# Tuning an antibody Fv against a DUF1508 domain-containing protein

The starting design is an antibody Fv whose heavy chain (HC) and light chain (LC) sit against a DUF1508 domain-containing protein from unclassified Candidatus Gracilibacteria.

Target: MYKFRVSLSESKYYYFVLFSETGKVVLNSALYRTLQAVRKAMVSVKYNSSDDLKFEKIESNEKYFFTLKAGNDQIIGTSENYDSLKEVEEAIEGFKTNVGNSEVEENFSDKGWFCK

Starting design: VH: EVQLQQSGPELVQPGASVKISCKTSGYTFSSDYIHWVKQSHGKSLEWIGGIDADDGDTSYKQSFKDKATLTVDKSSSTAYMELNSLTSEDSAVYYCATDTFEYWGQGTLVTVSA VL: DILLTQSPAILSVSPGERVSFSCRASQSVQKLLHWFQQRINGSPRLLIEYASSLASGIPSRFSGSGSGTDFTLTINSVESEDIADYYCQQDYDDVYTFGSGTKLEIK

Structure prediction before any mutation:
Amino acid sequence: MYKFRVSLSESKYYYFVLFSETGKVVLNSALYRTLQAVRKAMVSVKYNSSDDLKFEKIESNEKYFFTLKAGNDQIIGTSENYDSLKEVEEAIEGFKTNVGNSEVEENFSDKGWFCK
Amino acid sequence: EVQLQQSGPELVQPGASVKISCKTSGYTFSSDYIHWVKQSHGKSLEWIGGIDADDGDTSYKQSFKDKATLTVDKSSSTAYMELNSLTSEDSAVYYCATDTFEYWGQGTLVTVSA
Amino acid sequence: DILLTQSPAILSVSPGERVSFSCRASQSVQKLLHWFQQRINGSPRLLIEYASSLASGIPSRFSGSGSGTDFTLTINSVESEDIADYYCQQDYDDVYTFGSGTKLEIK
């Protein structure tokens, strides 16, 4: 099962990392100022992952990665670097297959604040 | 428990200004974003704008940009909304709410006299 | 601007009945649609987040469904404490539009 981990940085930005079943990083989010924005972003990841047009495959300096866009064309997140386009395509397919069944873990220490 | 306590009702004359406070407790205010919402009598809710409690950055609905001014005081964990150039159209209950809209203030009634 | 149209304006039902509230968006808001309850003289209360997720402390008789432009809030067995106005809200854009509202009355 894929897992989102939401964190609050020391600079007071919220972000998530999406992990595979084996704990490998699948997607790193953009930075968000509010908990609402990062929660909305995770919903958008799940919703937009079924649309091939929301993925962009990028080559830079012999490294390959992808981005995922929201409905408003803002980048929701960016993958790790891979050594080939084939690896990027495989990562996208794994993402699309598994993200629908992901769990969310909020990993920040503000106990009692936004806790459900 | 999270609480948002708003200032009391206001009766004001046309052309005046009013400043509503929203004092928060039970959470880390500087990690929050505070929304402001208008509700005219018998009508729906209308988002006015919001403010980042950490850096004071604001967002406004276009129709309220010249009507409302949002500020925060981090030392007192209090958000403020100032409404200027009041008319009868501004008579409403005004709410503050946390960034996810899970917690709301009790509302502040503003009545602009005829 | 995204408009949210709620129908009907008033629902009148007997205790124990199932009731459904409709919210229609003028364009897709994906699943970024939320539902609120407001009792007379009360503040809005978050019921449903992201179309179908029950908010903390909300009774299981409330449920939500839909995506894109058509959304439904359902109370599967209405209780007298459910007398209130109900609003949908979208946060797909930075405007946070609320719907026109539906009043629930109990016979």
């Amino acid at each position: 099962m894929y897992k989102f981990r939401v964190s609050l940085s020391e600079s007071k930005y919220y972000y998530f990392v999406l992990f595979s079943e084996t704990g490998k990083v699948v997607l790193n989010s953009a930075l968000y100022r509010t908990l609402q924005a990062v929660r909305k972003a995770m919903v958008s990841v799940k919703y937009n992952s079924s649309d091939d047009l929301k993925f962009e495959k990028i080559e830079s300096n012999e490294k390959y990665f992808f981005t995922l866009k929201a409905g408003n064309d803002q980048i929701i997140g960016t993958s790790e670097n891979y050594d080939s386009l084939k690896e990027v395509e495989e990562a996208i397919e794994g993402f699309k297959t598994n993200v629908g069944n992901s769990e969310v873990e909020e990993n920040f220490s503000d106990k009692g604040w936004f806790c459900k | 428990e999270v609480q948002l306590q708003q200032s009391g009702p206001e009766l004001v004359q046309p052309g005046a200004s009013v400043k509503i406070s929203c004092k928060t407790s039970g959470y880390t205010f500087s990690s929050d974003y505070i929304h402001w919402v208008k509700q005219s009598h018998g009508k729906s809710l209308e988002w006015i704008g919001g403010i980042d409690a950490d850096d004071g950055d604001t967002s406004y609905k276009q129709s309220f940009k010249d009507k409302a001014t949002l500020t925060v005081d981090k030392s007192s964990s209090t958000a403020y909304m100032e409404l200027n150039s009041l008319t009868s159209e501004d008579s409403a209950v005004y709410y503050c709410a946390t960034d996810t809209f899970e917690y709301w203030g009790q509302g502040t009634l503003v009545t602009v006299s005829a | 601007d995204i408009l949210l149209t709620q129908s009907p304006a008033i629902l009148s039902v007997s205790p124990g009945e199932r009731v459904s509230f409709s919210c229609r968006a003028s364009q897709s808001v994906q699943k970024l649609l939320h539902w609120f309850q407001q009792r007379i003289n009360g503040s809005p209360r978050l019921l449903i987040e992201y179309a179908s997720s029950l908010a903390s402390g909300i009774p299981s008789r409330f449920s939500g469904s839909g995506s894109g432009t058509d959304f439904t809030l359902t109370i599967n067995s209405v209780e007298s404490e459910d007398i209130a106005d109900y609003y949908c809200q979208q946060d797909y854009d930075d405007v946070y539009t609320f719907g026109s509202g539906t009043k629930l009355e109990i016979k």

Numbering is sequential along each chain, and residues without an HC or LC label belong to the target. The LC loops lie along a helix running from Leu35 to Asn48. The HC meets the beginning of that helix, the preceding Arg33 and Thr34, and Trp113 near the C-terminus.

All structures here are models, and their effects on binding are computed, not measured. Each step is compared with the reference, the best design so far.

## Step 1: LC L32I

LC Leu32, in CDR-L1, rests against Lys40 and Val43. The isoleucine variant is a better predicted binder and becomes the reference. It keeps both contacts, while LC Asp91 gains a salt bridge to Lys40 and HC Asp99 replaces LC Tyr96 against Gln36. Branching nearer the backbone may help the neighbouring residues settle.

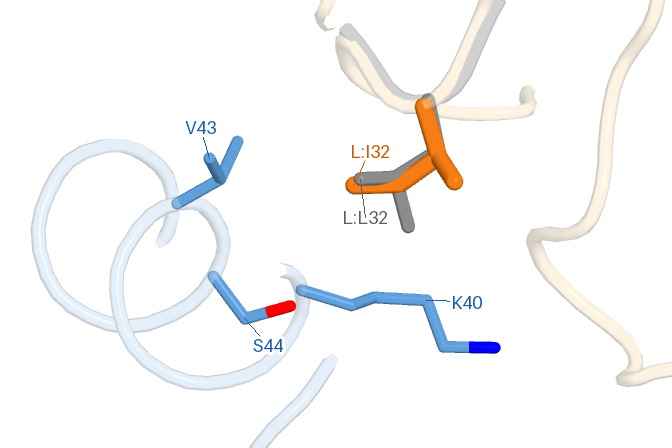
LC L32I beside Lys40, Val43 and Ser44, with the old side chain gray, the new one orange and target residues blue. Dashes in these pictures mark polar contacts in a single prediction; the text counts only contacts that most of the models share.

## Step 2: LC Y50W

LC Tyr50, in CDR-L2, covers Arg39, Lys40 and Val43. The predicted effect of tryptophan is positive, so the change is kept. The indole also reaches Gln36, and the Fv moves somewhat, losing the salt bridge from LC Asp91. Broader coverage of the helix probably outweighs that loss.

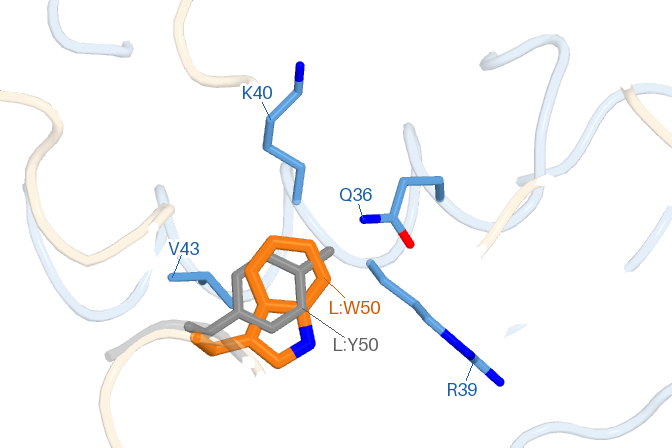
LC Y50W with Gln36, Arg39, Lys40 and Val43.

## Step 3: HC T100E

In the reference, HC Thr100 of CDR-H3 touches Leu35. Glutamate scores below it. The new residue leaves Leu35 for Gln36 and Arg39, forming a salt bridge with the arginine. That ion pair may not repay the cost of stripping water from a carboxylate.

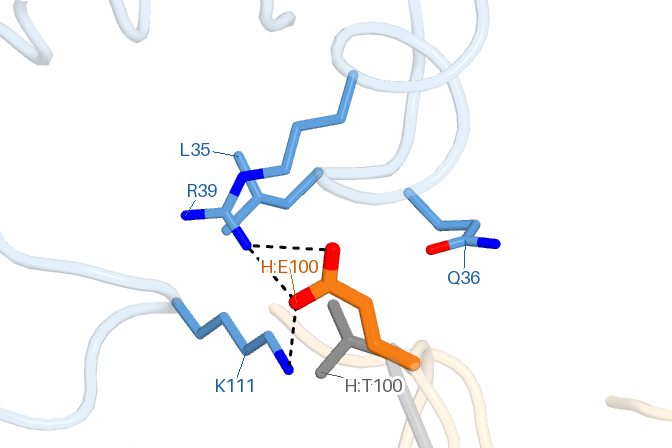
HC T100E near Leu35, Gln36 and Arg39.

## Step 4: HC T100V

Valine now replaces the same threonine beside Leu35, exchanging a hydroxyl for a methyl group. The result is a far poorer predicted binder. Valine touches Gln36 instead of Leu35. Since both a longer acid and a nonpolar look-alike fall short, the site may need a small polar residue, although no hydrogen bond from threonine to the target is evident.

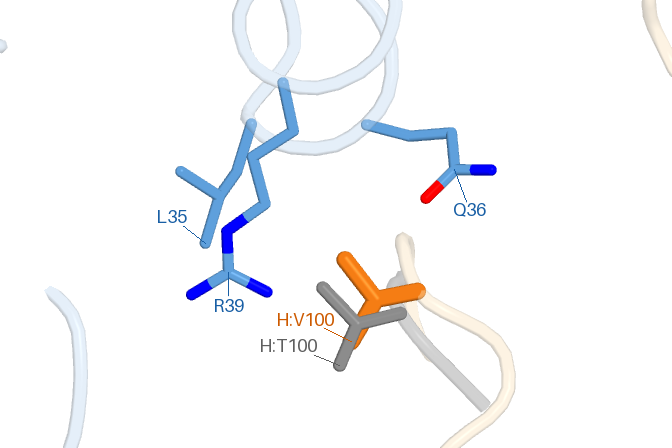
HC T100V near Leu35, Gln36 and Arg39.

## Step 5: HC Y27H

HC Tyr27, in CDR-H1, leans on Trp113. Histidine leaves the prediction about level and is not kept. It only grazes Asp110 and Phe114, and HC Thr100 parts from Leu35, so neither lost contact seems essential.

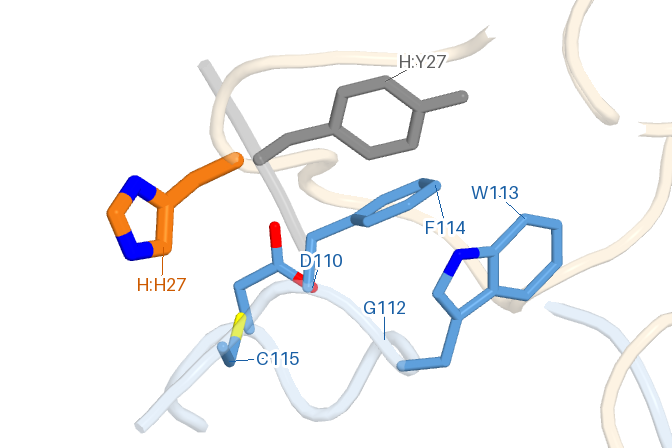
HC Y27H with Asp110, Trp113 and Phe114.

## Step 6: LC D94H

LC Asp94, in CDR-L3, forms a salt bridge with Lys40 in the reference. With histidine, the predicted effect is negative. The Fv docks differently, and the ring just brushes Gln36 and Arg39. The lost charge pair probably helped orient the LC.

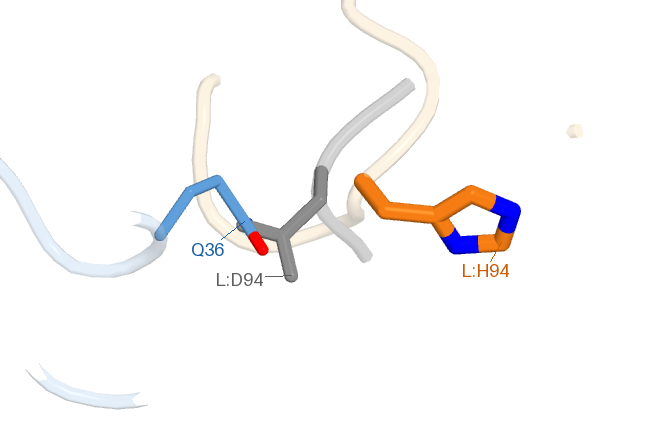
LC D94H near Gln36, with the earlier binder laid onto the new pose.

## Step 7: HC G26D

HC Gly26, in CDR-H1, has no lasting contact with the target. Aspartate scores about the same. It too stays clear, and although the Fv moves and HC Asp32 gains a hydrogen bond to the Trp113 backbone, there is no net predicted benefit.

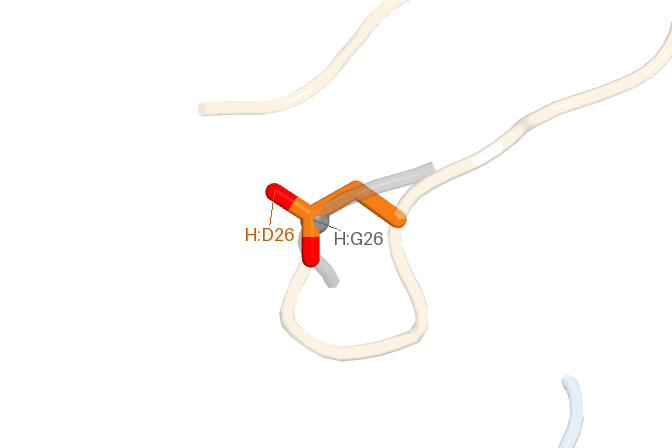
HC G26D, with no target residue close enough to draw.

## Step 8: HC D99E

HC Asp99, in CDR-H3, lies against Gln36 and hydrogen-bonds to the backbone of Leu35 and Gln36. Glutamate scores far below the reference. It bonds to Thr34 and the Gln36 backbone but releases Leu35, while HC Thr100 loses Leu35 and LC Asp91 loses its bond to Gln36.

Backbone NH groups in the first turn of a helix lack partners within it and welcome a well-placed carboxylate. Aspartate appears to provide this cap, which one extra methylene puts out of register.

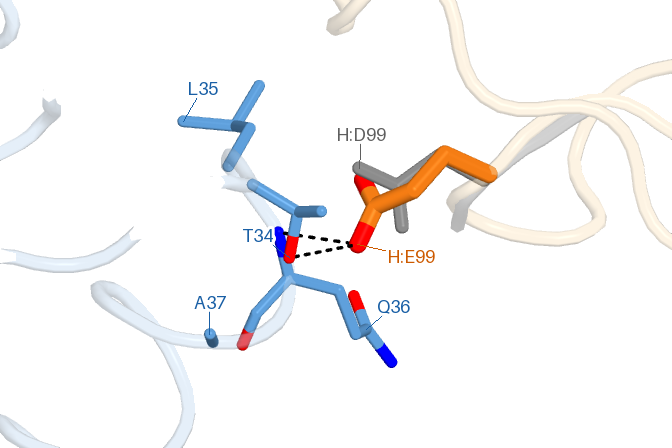
HC D99E with Thr34, Leu35, Gln36 and Ala37.

## Step 9: HC F29K

HC Phe29, in CDR-H1, makes no consistent target contact. Lysine gives a better predicted binder, which becomes the reference. The Fv repositions, and the new residue lies against Phe108 and Asp110, with a backbone hydrogen bond to Tyr14. HC Thr24 meets Trp113, while HC Tyr27 moves over to Lys111 and Gly112.

Phenylalanine here usually points into the antibody, so replacing it may free the loop to engage the target's C-terminal segment. Nearby acidic residues should also suit lysine.

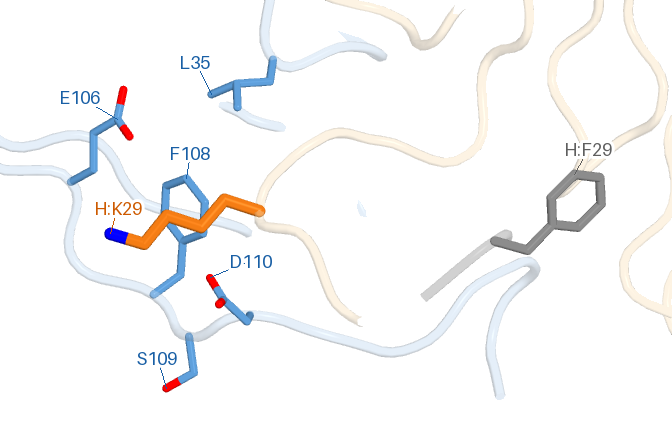
HC F29K near Glu106, Phe108 and Asp110, with the earlier binder laid onto the new pose.

## Step 10: HC T28S

HC Thr28 touches Trp113 and shares a backbone-to-backbone hydrogen bond with Lys111. Serine makes little predicted difference. The bond survives, HC Ser30 takes up contact with Trp113, and HC Lys29 pairs with Asp110. The methyl group seems dispensable.

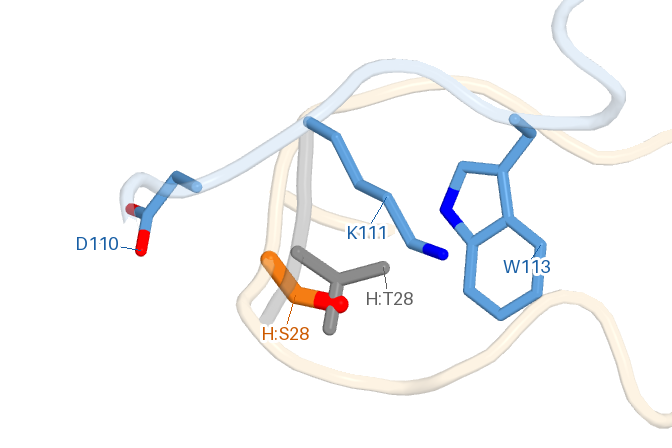
HC T28S with Asp110, Lys111 and Trp113.

## Step 11: LC D91E

LC Asp91, in CDR-L3, hydrogen-bonds to Gln36 and, through its backbone, to Lys40. Glutamate scores level with the reference and is not adopted. It retains both bonds and adds a salt bridge to Lys40, perhaps offset by the cost of ordering a longer side chain.

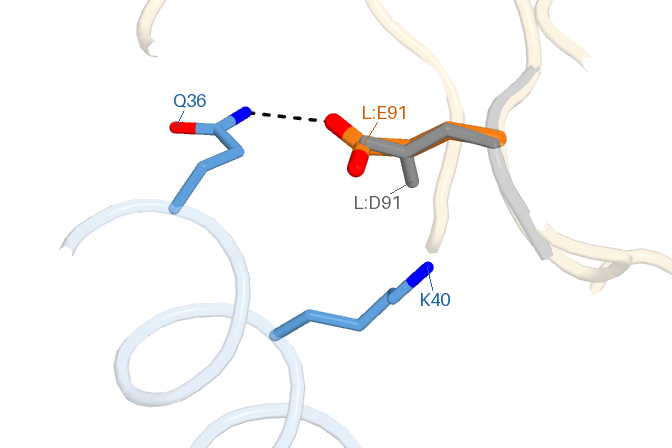
LC D91E with Gln36 and Lys40.

## Step 12: HC F101W

HC Phe101, in CDR-H3, stays off the target. The predicted effect of tryptophan is neutral. It merely skims Gln36. HC Lys29 trades Tyr14 for a salt bridge to Asp110 and other nearby contacts, while LC Gln30 loses its bond to Asn48 and LC Ile32 leaves Val43. These gains and losses may cancel.

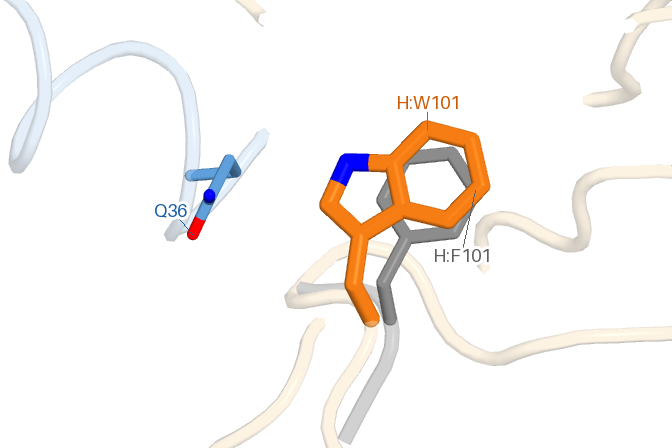
HC F101W near Gln36.

## Step 13: HC S30T

HC Ser30 lies at the fringe of Tyr14, Leu35, Lys111 and Trp113. Threonine scores much the same. Its contacts are equally faint, so the added methyl apparently finds nothing to fill.

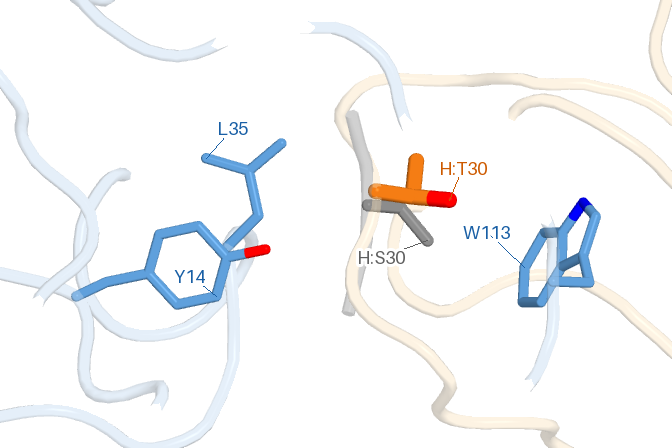
HC S30T near Tyr14, Leu35 and Trp113.

## Step 14: LC D91R

This change reverses the charge of LC Asp91, the partner of Gln36 and Lys40. The predicted effect is strongly negative. The Fv cannot be placed reliably, so its new contacts are unknown. A long cation beside Lys40 would plausibly cause both repulsion and crowding.

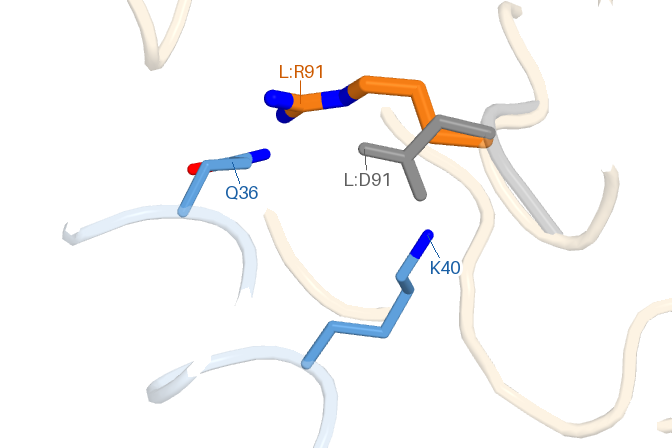
LC D91R laid onto the earlier design's pose, with Gln36 and Lys40.

## Step 15: LC H34V

LC His34, in CDR-L1, only just reaches Gln36. With valine, the prediction hardly moves. The position loses touch with the target and LC Asp91 regains its salt bridge to Lys40. The histidine seems to contribute little.

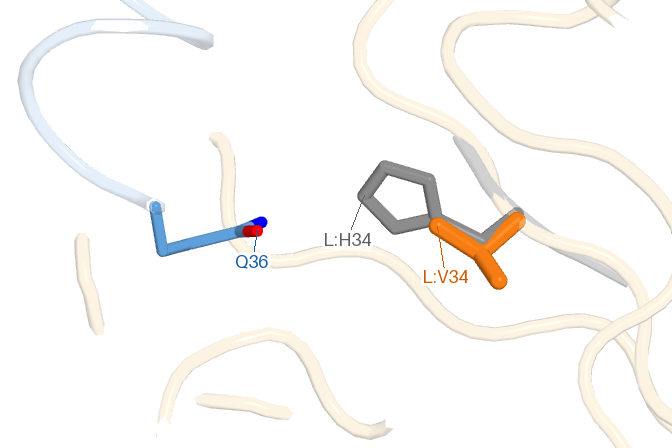
LC H34V near Gln36.

## Step 16: LC Y92M

LC Tyr92, in CDR-L3, rests on Gly71 in a target loop. Methionine scores on a par with it. The same contact forms, suggesting that this patch does not require an aromatic ring.

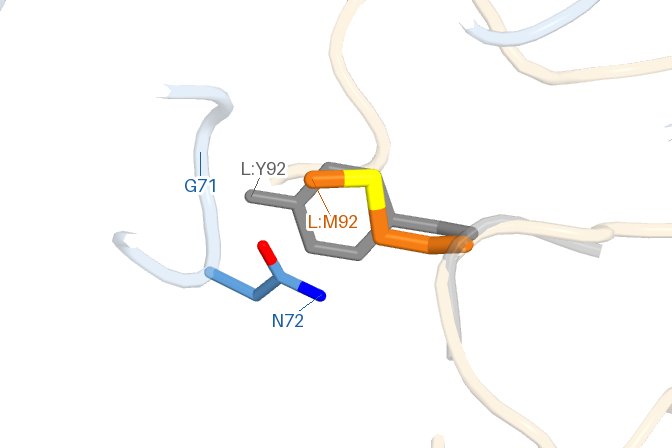
LC Y92M with Gly71 and Asn72.

## Step 17: LC D91W

Tryptophan now takes the place of LC Asp91 beside Gln36 and Lys40. This variant is a much poorer predicted binder, and its placement is too uncertain to interpret. Tryptophan and arginine both add bulk and remove the carboxylate that glutamate preserves, so the site probably favors a modestly sized acid.

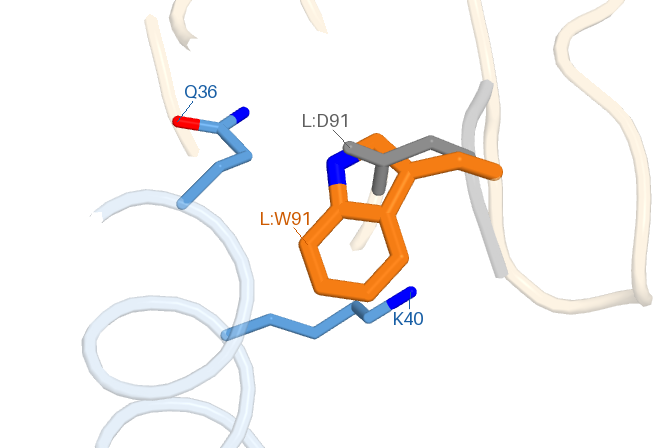
LC D91W laid onto the earlier design's pose, with Gln36 and Lys40.

## Step 18: HC Y27F

HC Tyr27 now lies along Asp110, Lys111 and Gly112. Phenylalanine leaves predicted binding essentially unchanged. It keeps the last two contacts, so the hydroxyl appears unimportant.

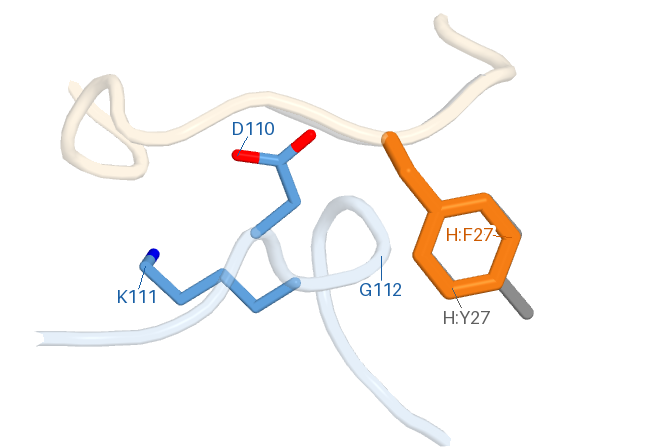
HC Y27F with Asp110, Lys111 and Gly112.

## What this target wants from a binder

The best design carries LC L32I, LC Y50W and HC F29K. It is a far better predicted binder than the start, with a confidently modelled interface.

Final design: VH: EVQLQQSGPELVQPGASVKISCKTSGYTKSSDYIHWVKQSHGKSLEWIGGIDADDGDTSYKQSFKDKATLTVDKSSSTAYMELNSLTSEDSAVYYCATDTFEYWGQGTLVTVSA VL: DILLTQSPAILSVSPGERVSFSCRASQSVQKILHWFQQRINGSPRLLIEWASSLASGIPSRFSGSGSGTDFTLTINSVESEDIADYYCQQDYDDVYTFGSGTKLEIK

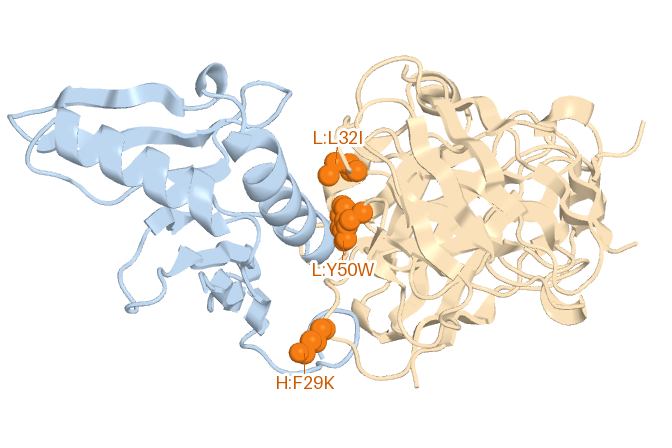
The final complex, with the target pale blue, the binder pale orange and side chains that differ from the start as orange spheres.

Along the helix, the predictions favor isoleucine at LC 32 and a broad tryptophan at LC 50, both covering Lys40 and Val43. They also favor acids around Gln36 and Lys40: aspartate or glutamate at LC 91, and aspartate at LC 94. At the helix's first turn, aspartate at HC 99 and threonine at HC 100 are preferred to the alternatives tried.

Toward the C-terminus, the predictions favor lysine at HC 29, with CDR-H1 lying along Phe108 to Phe114. HC Asp52, Asp54 and Asp55 form modelled salt bridges with Arg33, though none is tested. HC 26, 27, 28, 30 and 101 and LC 34 and 92 tolerate the changes tried without gaining from them.

The predictions argue against lengthening HC Asp99, replacing HC Thr100 with valine or glutamate, putting arginine or tryptophan at LC 91, and giving up the charge at LC 94. An extra salt bridge does not by itself make a better predicted binder, and near the start of the helix even a conservative change can be costly.